# Reading a nanobody interface with shikimate kinase

The target is shikimate kinase: MRIYLIGMPGSGKSTIGKKLAEKLNVNYIDLDDFIAERNMMFIEDIINQYGEQVFREKETEALMALTDFHGVVATGGGVVTVKKNKAIMDGVKVYLDTPIDTIKVRLENSFQRPLLKQTSLEELYDKRFLKYQDFADIIISNHDTVTACVERILKAIEVK

The starting nanobody, numbered sequentially like the target, is: EVQLVESGGGLVQAGGSLRLFCAASGFTYNDTVSAWLRQAPGKRREWVADIFRRGKTNYADSVKDRFTISRDNAKNTVSLQMNSLKPEDTAIYFCARADGVLIKSLLRQESGYDYWGQGTQVTVSS

Predicted starting complex, target first:
Amino acid sequence: MRIYLIGMPGSGKSTIGKKLAEKLNVNYIDLDDFIAERNMMFIEDIINQYGEQVFREKETEALMALTDFHGVVATGGGVVTVKKNKAIMDGVKVYLDTPIDTIKVRLENSFQRPLLKQTSLEELYDKRFLKYQDFADIIISNHDTVTACVERILKAIEVK
Amino acid sequence: EVQLVESGGGLVQAGGSLRLFCAASGFTYNDTVSAWLRQAPGKRREWVADIFRRGKTNYADSVKDRFTISRDNAKNTVSLQMNSLKPEDTAIYFCARADGVLIKSLLRQESGYDYWGQGTQVTVSS
């Protein structure tokens, strides 16, 4: 059993993913951490030195390397921008649909530049939301507690 | 508790137009999908159109380019504008909503929706 979490940066994929893996008694992996480990580089350094296209290639390679992994995979927000990744991600794809206002609040709490981030965040969302919907097998509203969101995922996976 | 009530049905001549409304009451989120389905006499209930929280719309091939689904978030209503009506559009029209969870393999089937209205009759005469 392999479950992929997809969604916007700041949508809660790590928090939800860890709790989901705990409830299912399975392993958890963060795809960006896995990419960094495989390449012995931080993902920002991969992007800065070699560009986003090379990073996307490394992302696809990391997905291919997970064919024997059983558990929950939290993906980066841009994994859906490479169409072939849809087929490579051969487990259940769960889109965490987190309200943009909730994501904006998280950015403000991180003391980053919220106005610039909020504008960029809305533009990023507009570019990607159809791709998240296209990739997903299950779309989950992430508007309340971690526990409630995880319970909705557990019930939906059982039906699938 | 969510309650869905359809209105706007009636008798219309072929080629005519109707607009259906679905009013929601009680607690409701616009976080997933709202849909219209219809049931002709002696047939199974079939999906007609849906609208996602963020505004994406989808239509059955049989109604594409003739029907338009829209949503008014302030009034918590969903509507279906039906143009160029044909006798085969005669049915009871139901609004439905999935709330908080959308399983794509169940989308557009009766089992994919959590809440239903009681239906409104549309009759298209030749």

Nothing here comes from an assay; all structures and effects on binding are a model's predictions.

## Phe52→His

Phe52, in the binder's CDR2, only grazes target Gln133 and Ile139. Does the Phe52→His design retain less affinity than the starting nanobody, our reference? No, predicted affinity is about the same, and Phe52 stays. Histidine brushes just Gln133, so there is probably little contact to lose.

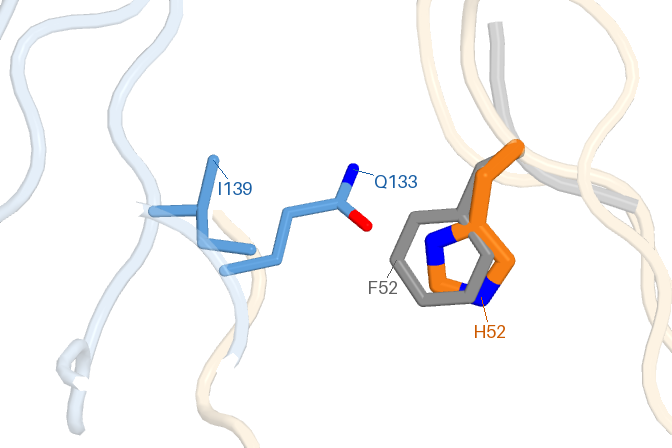
Phe52→His, with the old side chain gray, the new one orange, and target Gln133 and Ile139 blue. Each close-up shows one of several predicted models, with close polar atoms joined by dashes; a bond that most other predictions lack is treated as absent in the text.

## Val101→Leu

Val101, in CDR3, rests against target Ile140 and Arg152. Is Val101→Leu likely to hurt the interaction? Yes, it is predicted to hurt, so valine remains. The model cannot place this design reliably, leaving no contacts to explain why.

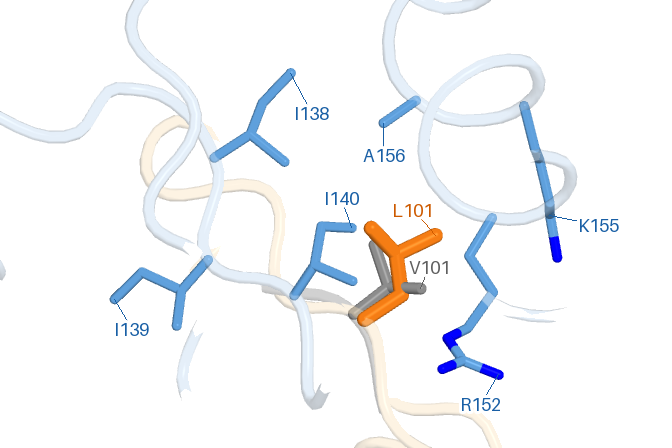
Val101→Leu near target Ile140, Arg152, Lys155 and Ala156.

## Arg54→Gly

Arg54, in CDR2, lies against Tyr125 and Phe129 in a helical part of the target. In the model, does Arg54→Gly tighten or loosen the complex? It tightens it, and this design becomes the reference.

Glycine merely skims target Phe129, Leu130 and Gln133, and binder Lys56 loses contact with Leu130. Removing a bulky, charged side chain may let the loop settle more comfortably.

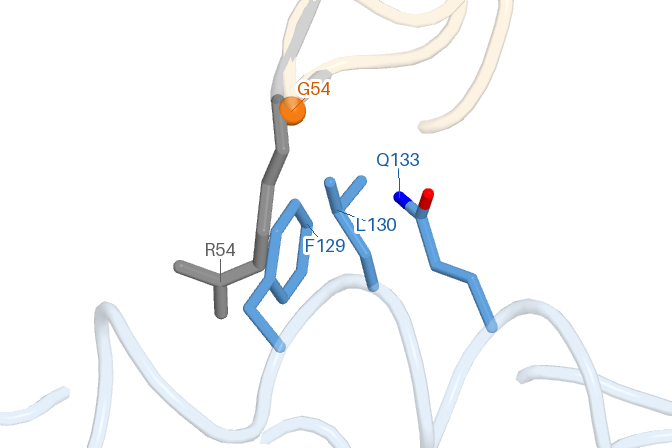
Arg54→Gly near target Phe129, Leu130 and Gln133, with the old binder laid onto the new pose.

## Phe52→His alongside Gly54

Binder Phe52 now sits against target Gln133. Does Phe52→His leave less affinity in this setting? Yes, predicted affinity falls, and the reference stands.

Histidine meets target Phe129 instead, and binder Lys104 comes near the similarly charged target Lys86. Either change could contribute. The same substitution can fare differently once a neighbour changes.

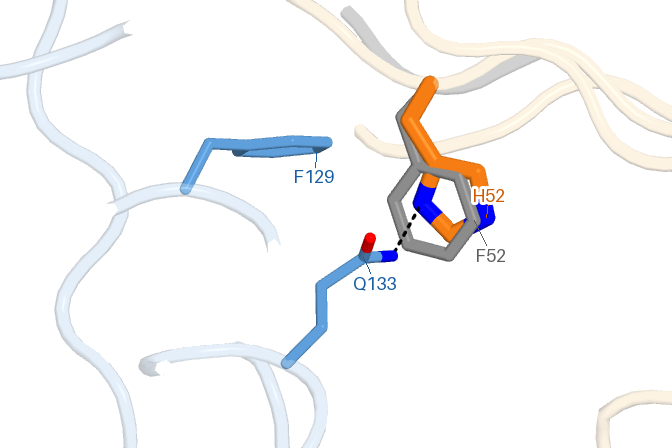
Phe52→His near target Phe129 and Gln133, with the old binder laid onto the new pose.

## Val101→Ile

Binder Val101 spans the target's strand residue Ile140 and helix residue Arg152. Would you expect Val101→Ile to hurt? No, the modelled interaction stays about the same, and valine is kept. Isoleucine holds both contacts and also reaches target Lys155 and Ala156. Unlike leucine, it branches next to the backbone as valine does, which may explain the tolerance.

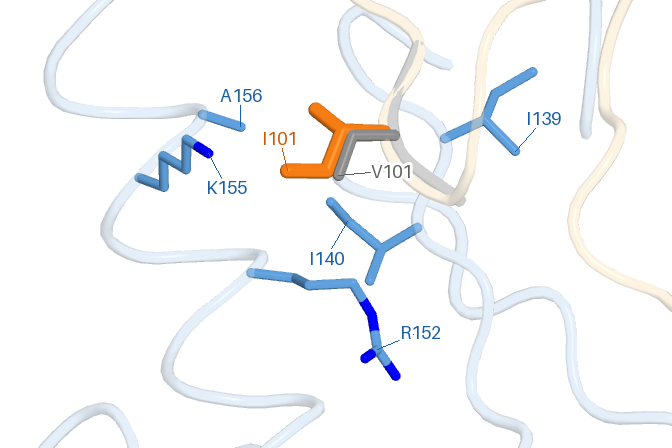
Val101→Ile among target Ile140, Arg152, Lys155 and Ala156.

## Phe52→Thr

This substitution removes the binder ring that leans on target Gln133. Does Phe52→Thr tighten or loosen the computed complex? It loosens it and is dropped. Threonine scarcely reaches Gln133. Together with histidine, this suggests that the larger, nonpolar ring fits better once Gly54 is present.

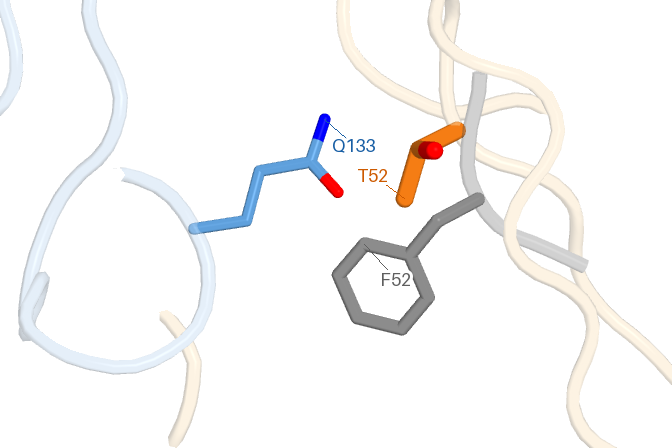
Phe52→Thr beside target Gln133.

## Val101→Gly

Here the binder gives up the side chain touching target Ile140 and Arg152. Does the Val101→Gly design retain less affinity? No, it is predicted to retain about as much, and the reference is unchanged.

Glycine makes only faint contacts, and the binder shifts. Its Tyr29 gains a backbone hydrogen bond to target His143, and its Phe52 trades target Gln133 for Phe129 and Ile139. These gains may offset the lost salt bridge from binder Arg53 to target Asp97 and the lost backbone bond from binder Gly100 to target Ser141.

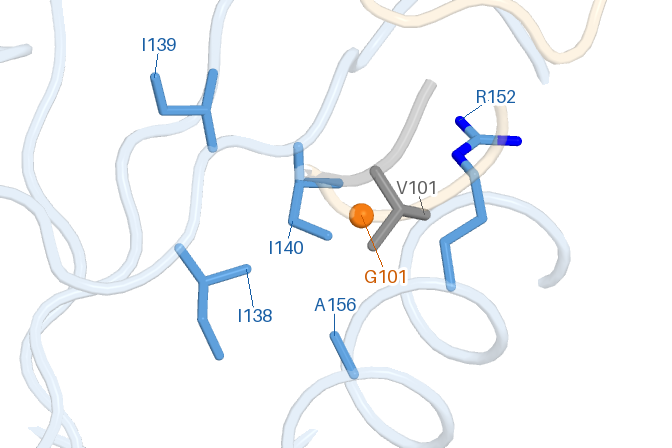
Val101→Gly near target Ile138, Ile139, Ile140, Arg152 and Ala156.

## Tyr29→Pro

Tyr29, in CDR1, touches the target's loop residue His143. Is Tyr29→Pro likely to harm the interaction? No, the prediction hardly moves, and tyrosine stays. Proline has no lasting contact with the target, which suggests the tyrosine contact is dispensable.

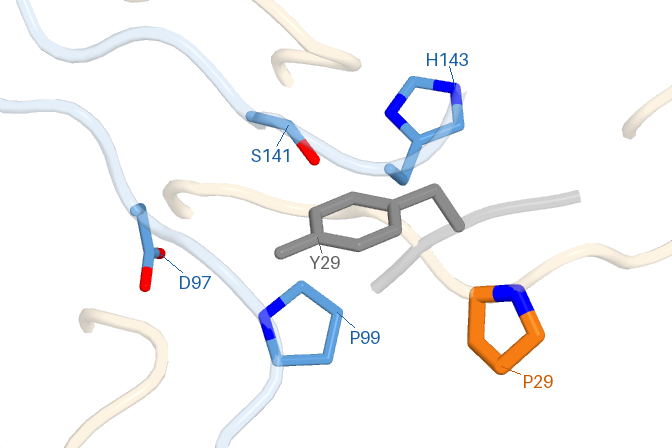
Tyr29→Pro with target Asp97, Pro99, Ser141 and His143.

## Leu102→Phe

Leu102, in CDR3, lies against target Ile139, and their backbones share a hydrogen bond. Does Leu102→Phe tighten or loosen the modelled complex? It loosens it greatly and is set aside. No dependable pose emerges, so crowding by the large ring is only a possible cause.

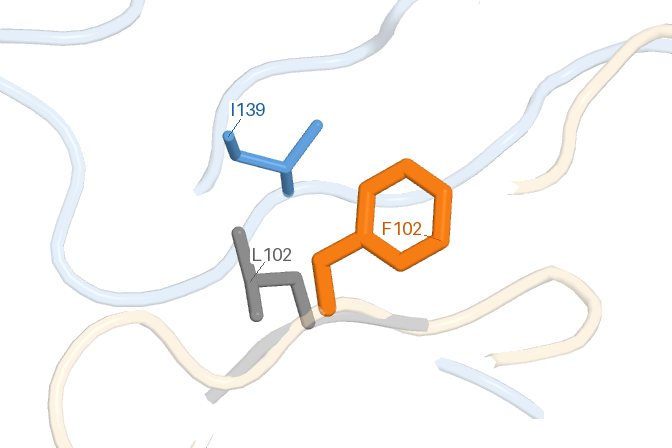
Leu102→Phe beside target Ile139.

## Lys104→Ile

Lys104, in CDR3, hydrogen-bonds to the backbone of target Gln133, Asp134 and Ala136. It also contacts Ala136 and Asp137, pairing backbones with the latter. Does Lys104→Ile cost affinity? No, computed affinity is similar, and lysine is retained.

Isoleucine cannot make the side-chain hydrogen bonds, but it keeps the other contacts and adds target Ile139. The pose shifts, bringing binder Phe52 and Lys56 against target Phe129 and parting binder Ile103 from target Ala156. New packing may compensate for the lost polar bonds.

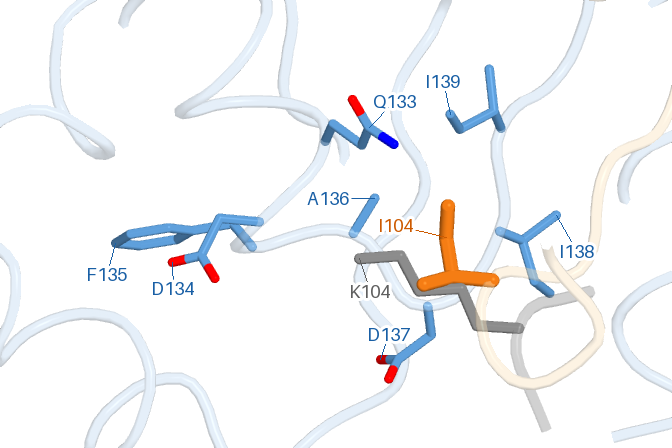
Lys104→Ile along target Gln133 through Ile139.

## Gly100→Glu

Gly100, in CDR3, shares a backbone hydrogen bond with target Ser141. Is Gly100→Glu likely to hurt? No, it is predicted to help, giving a new reference.

Glutamate preserves that bond and settles against target His143 and Arg152. It probably fills space that glycine leaves empty, and its negative charge may suit the nearby arginine.

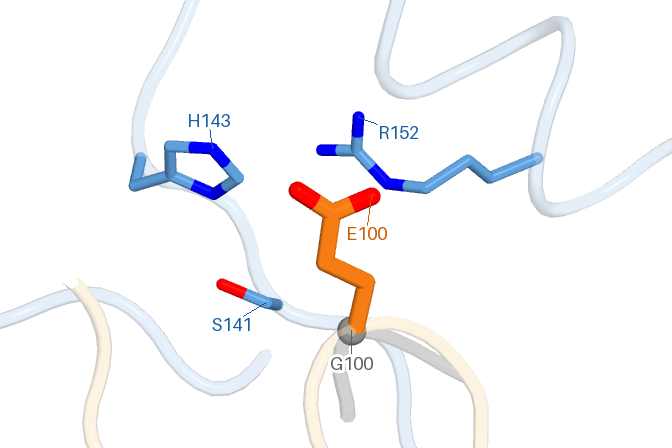
Gly100→Glu with target Ser141, His143 and Arg152.

## Val101→Pro

Binder Val101 still contacts target Ile140 and Arg152. In the model, does Val101→Pro tighten or loosen the complex? It loosens it sharply, so valine stays.

Proline touches target Ile140 and Ala156. Binder Glu100 loses its backbone pairing with target Ser141, although it gains another hydrogen bond to that backbone and a salt bridge with Arg152. Binder Thr32 also leaves target Ile139. Proline's rigid ring plausibly distorts CDR3 where it follows the target strand.

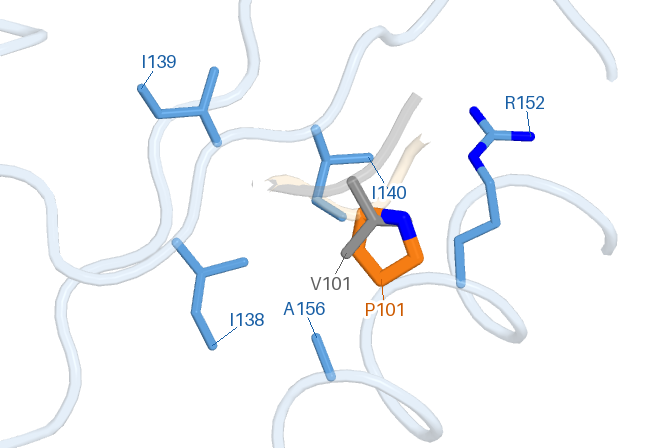
Val101→Pro near target Ile140, Arg152 and Ala156.

## Val101→Gly alongside Glu100

The binder again loses the side chain facing target Ile140 and Arg152, now with Glu100 next door. Does this design retain less affinity than the reference? Yes, far less is predicted, and it is discarded.

Glycine only brushes target Ile139 and Ile140, and the pose shifts. Binder Arg53 abandons target Asp97, Tyr125 and Phe129 for His143, while binder Tyr29 bonds to His143 and binder Phe52 meets Phe129. The Glu100 arrangement may depend more on valine's support, though the contacts do not fully explain the contrast with the earlier glycine design.

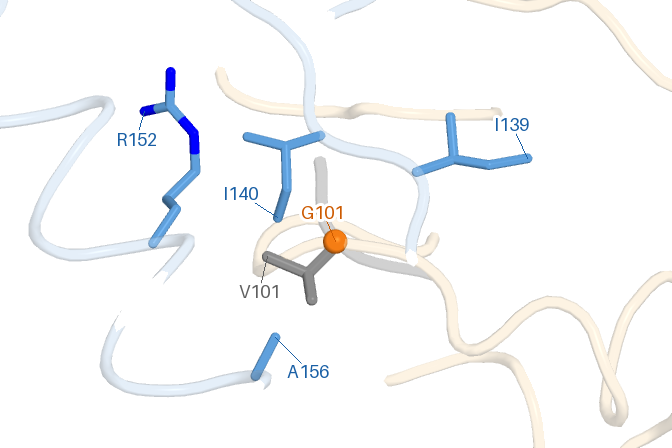
Val101→Gly near target Ile139, Ile140, Arg152 and Ala156.

## Leu102→Asp

Binder Leu102 meets target Ile139 through both packing and backbone pairing. Would Leu102→Asp hurt the interaction? Yes, the predicted harm is large, and the reference holds. The model finds no trustworthy placement, but burying a charge beside a nonpolar isoleucine would probably be costly.

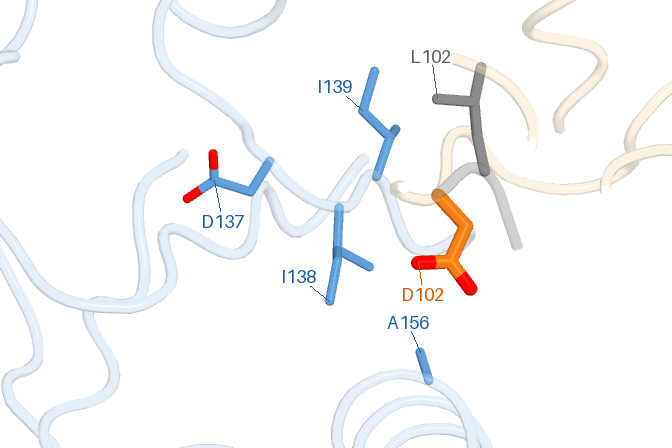
Leu102→Asp laid onto the earlier design's pose, near target Asp137, Ile138, Ile139 and Ala156.

## Leu102→Val

This substitution shortens the binder leucine that rests on target Ile139 and pairs with its backbone. Does Leu102→Val tighten or loosen the computed complex? It tightens it greatly, and the design becomes the reference.

Valine keeps the backbone bond without the packing, and binder Arg53 loses its hydrogen bond to target Tyr125, so contacts alone do not explain the gain. Small, nonpolar and inclined to form strands, valine may steady the pairing without phenylalanine's bulk or aspartate's charge.

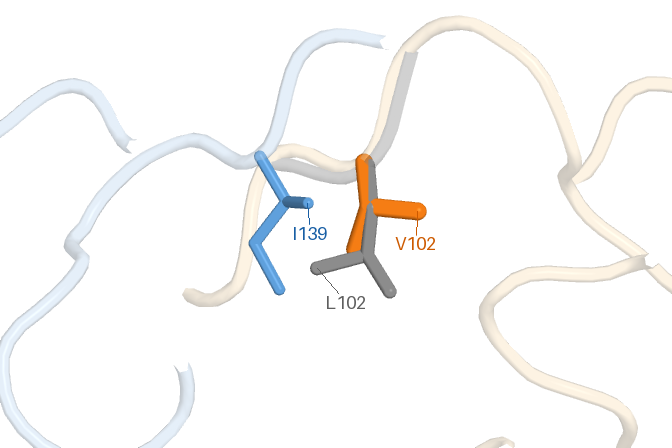
Leu102→Val beside target Ile139.

## Arg54→Gly, Gly100→Glu and Leu102→Val together

The best design of the series carries these three substitutions and ranks far above the start, with a confidently predicted interface.

Its sequence is: EVQLVESGGGLVQAGGSLRLFCAASGFTYNDTVSAWLRQAPGKRREWVADIFRGGKTNYADSVKDRFTISRDNAKNTVSLQMNSLKPEDTAIYFCARADEVVIKSLLRQESGYDYWGQGTQVTVSS

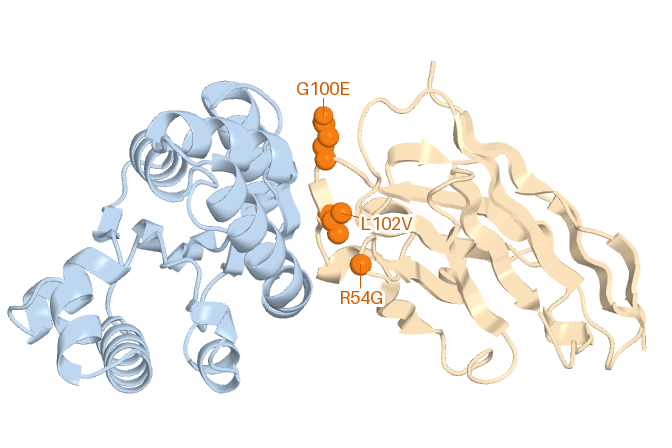
The final complex, with the target pale blue, the binder pale orange, and side chains that differ from the start as orange spheres.

## What this target wants from a binder

The predictions favor a CDR3 that runs along the target strand, with binder positions 100, 102 and 104 bonding backbone to backbone with target Ser141, Ile139 and Asp137. Glutamate suits position 100: in the final design it hydrogen-bonds to target His143 and contacts Arg152, despite the like charge of nearby Asp144. Position 101 favors valine or isoleucine against target Ile140 and Arg152, and position 102 favors compact valine. Binder Ile103, never varied, covers the nonpolar target Ala156 and Val159, while position 104 accepts lysine or isoleucine.

In CDR2, the predictions favor glycine over arginine at 54 and, with it, phenylalanine at 52, while Arg53 forms a salt bridge with target Asp97. They argue against histidine or threonine at 52 alongside Gly54, leucine or proline at 101, glycine at 101 alongside Glu100, and a bulky ring or negative charge at 102.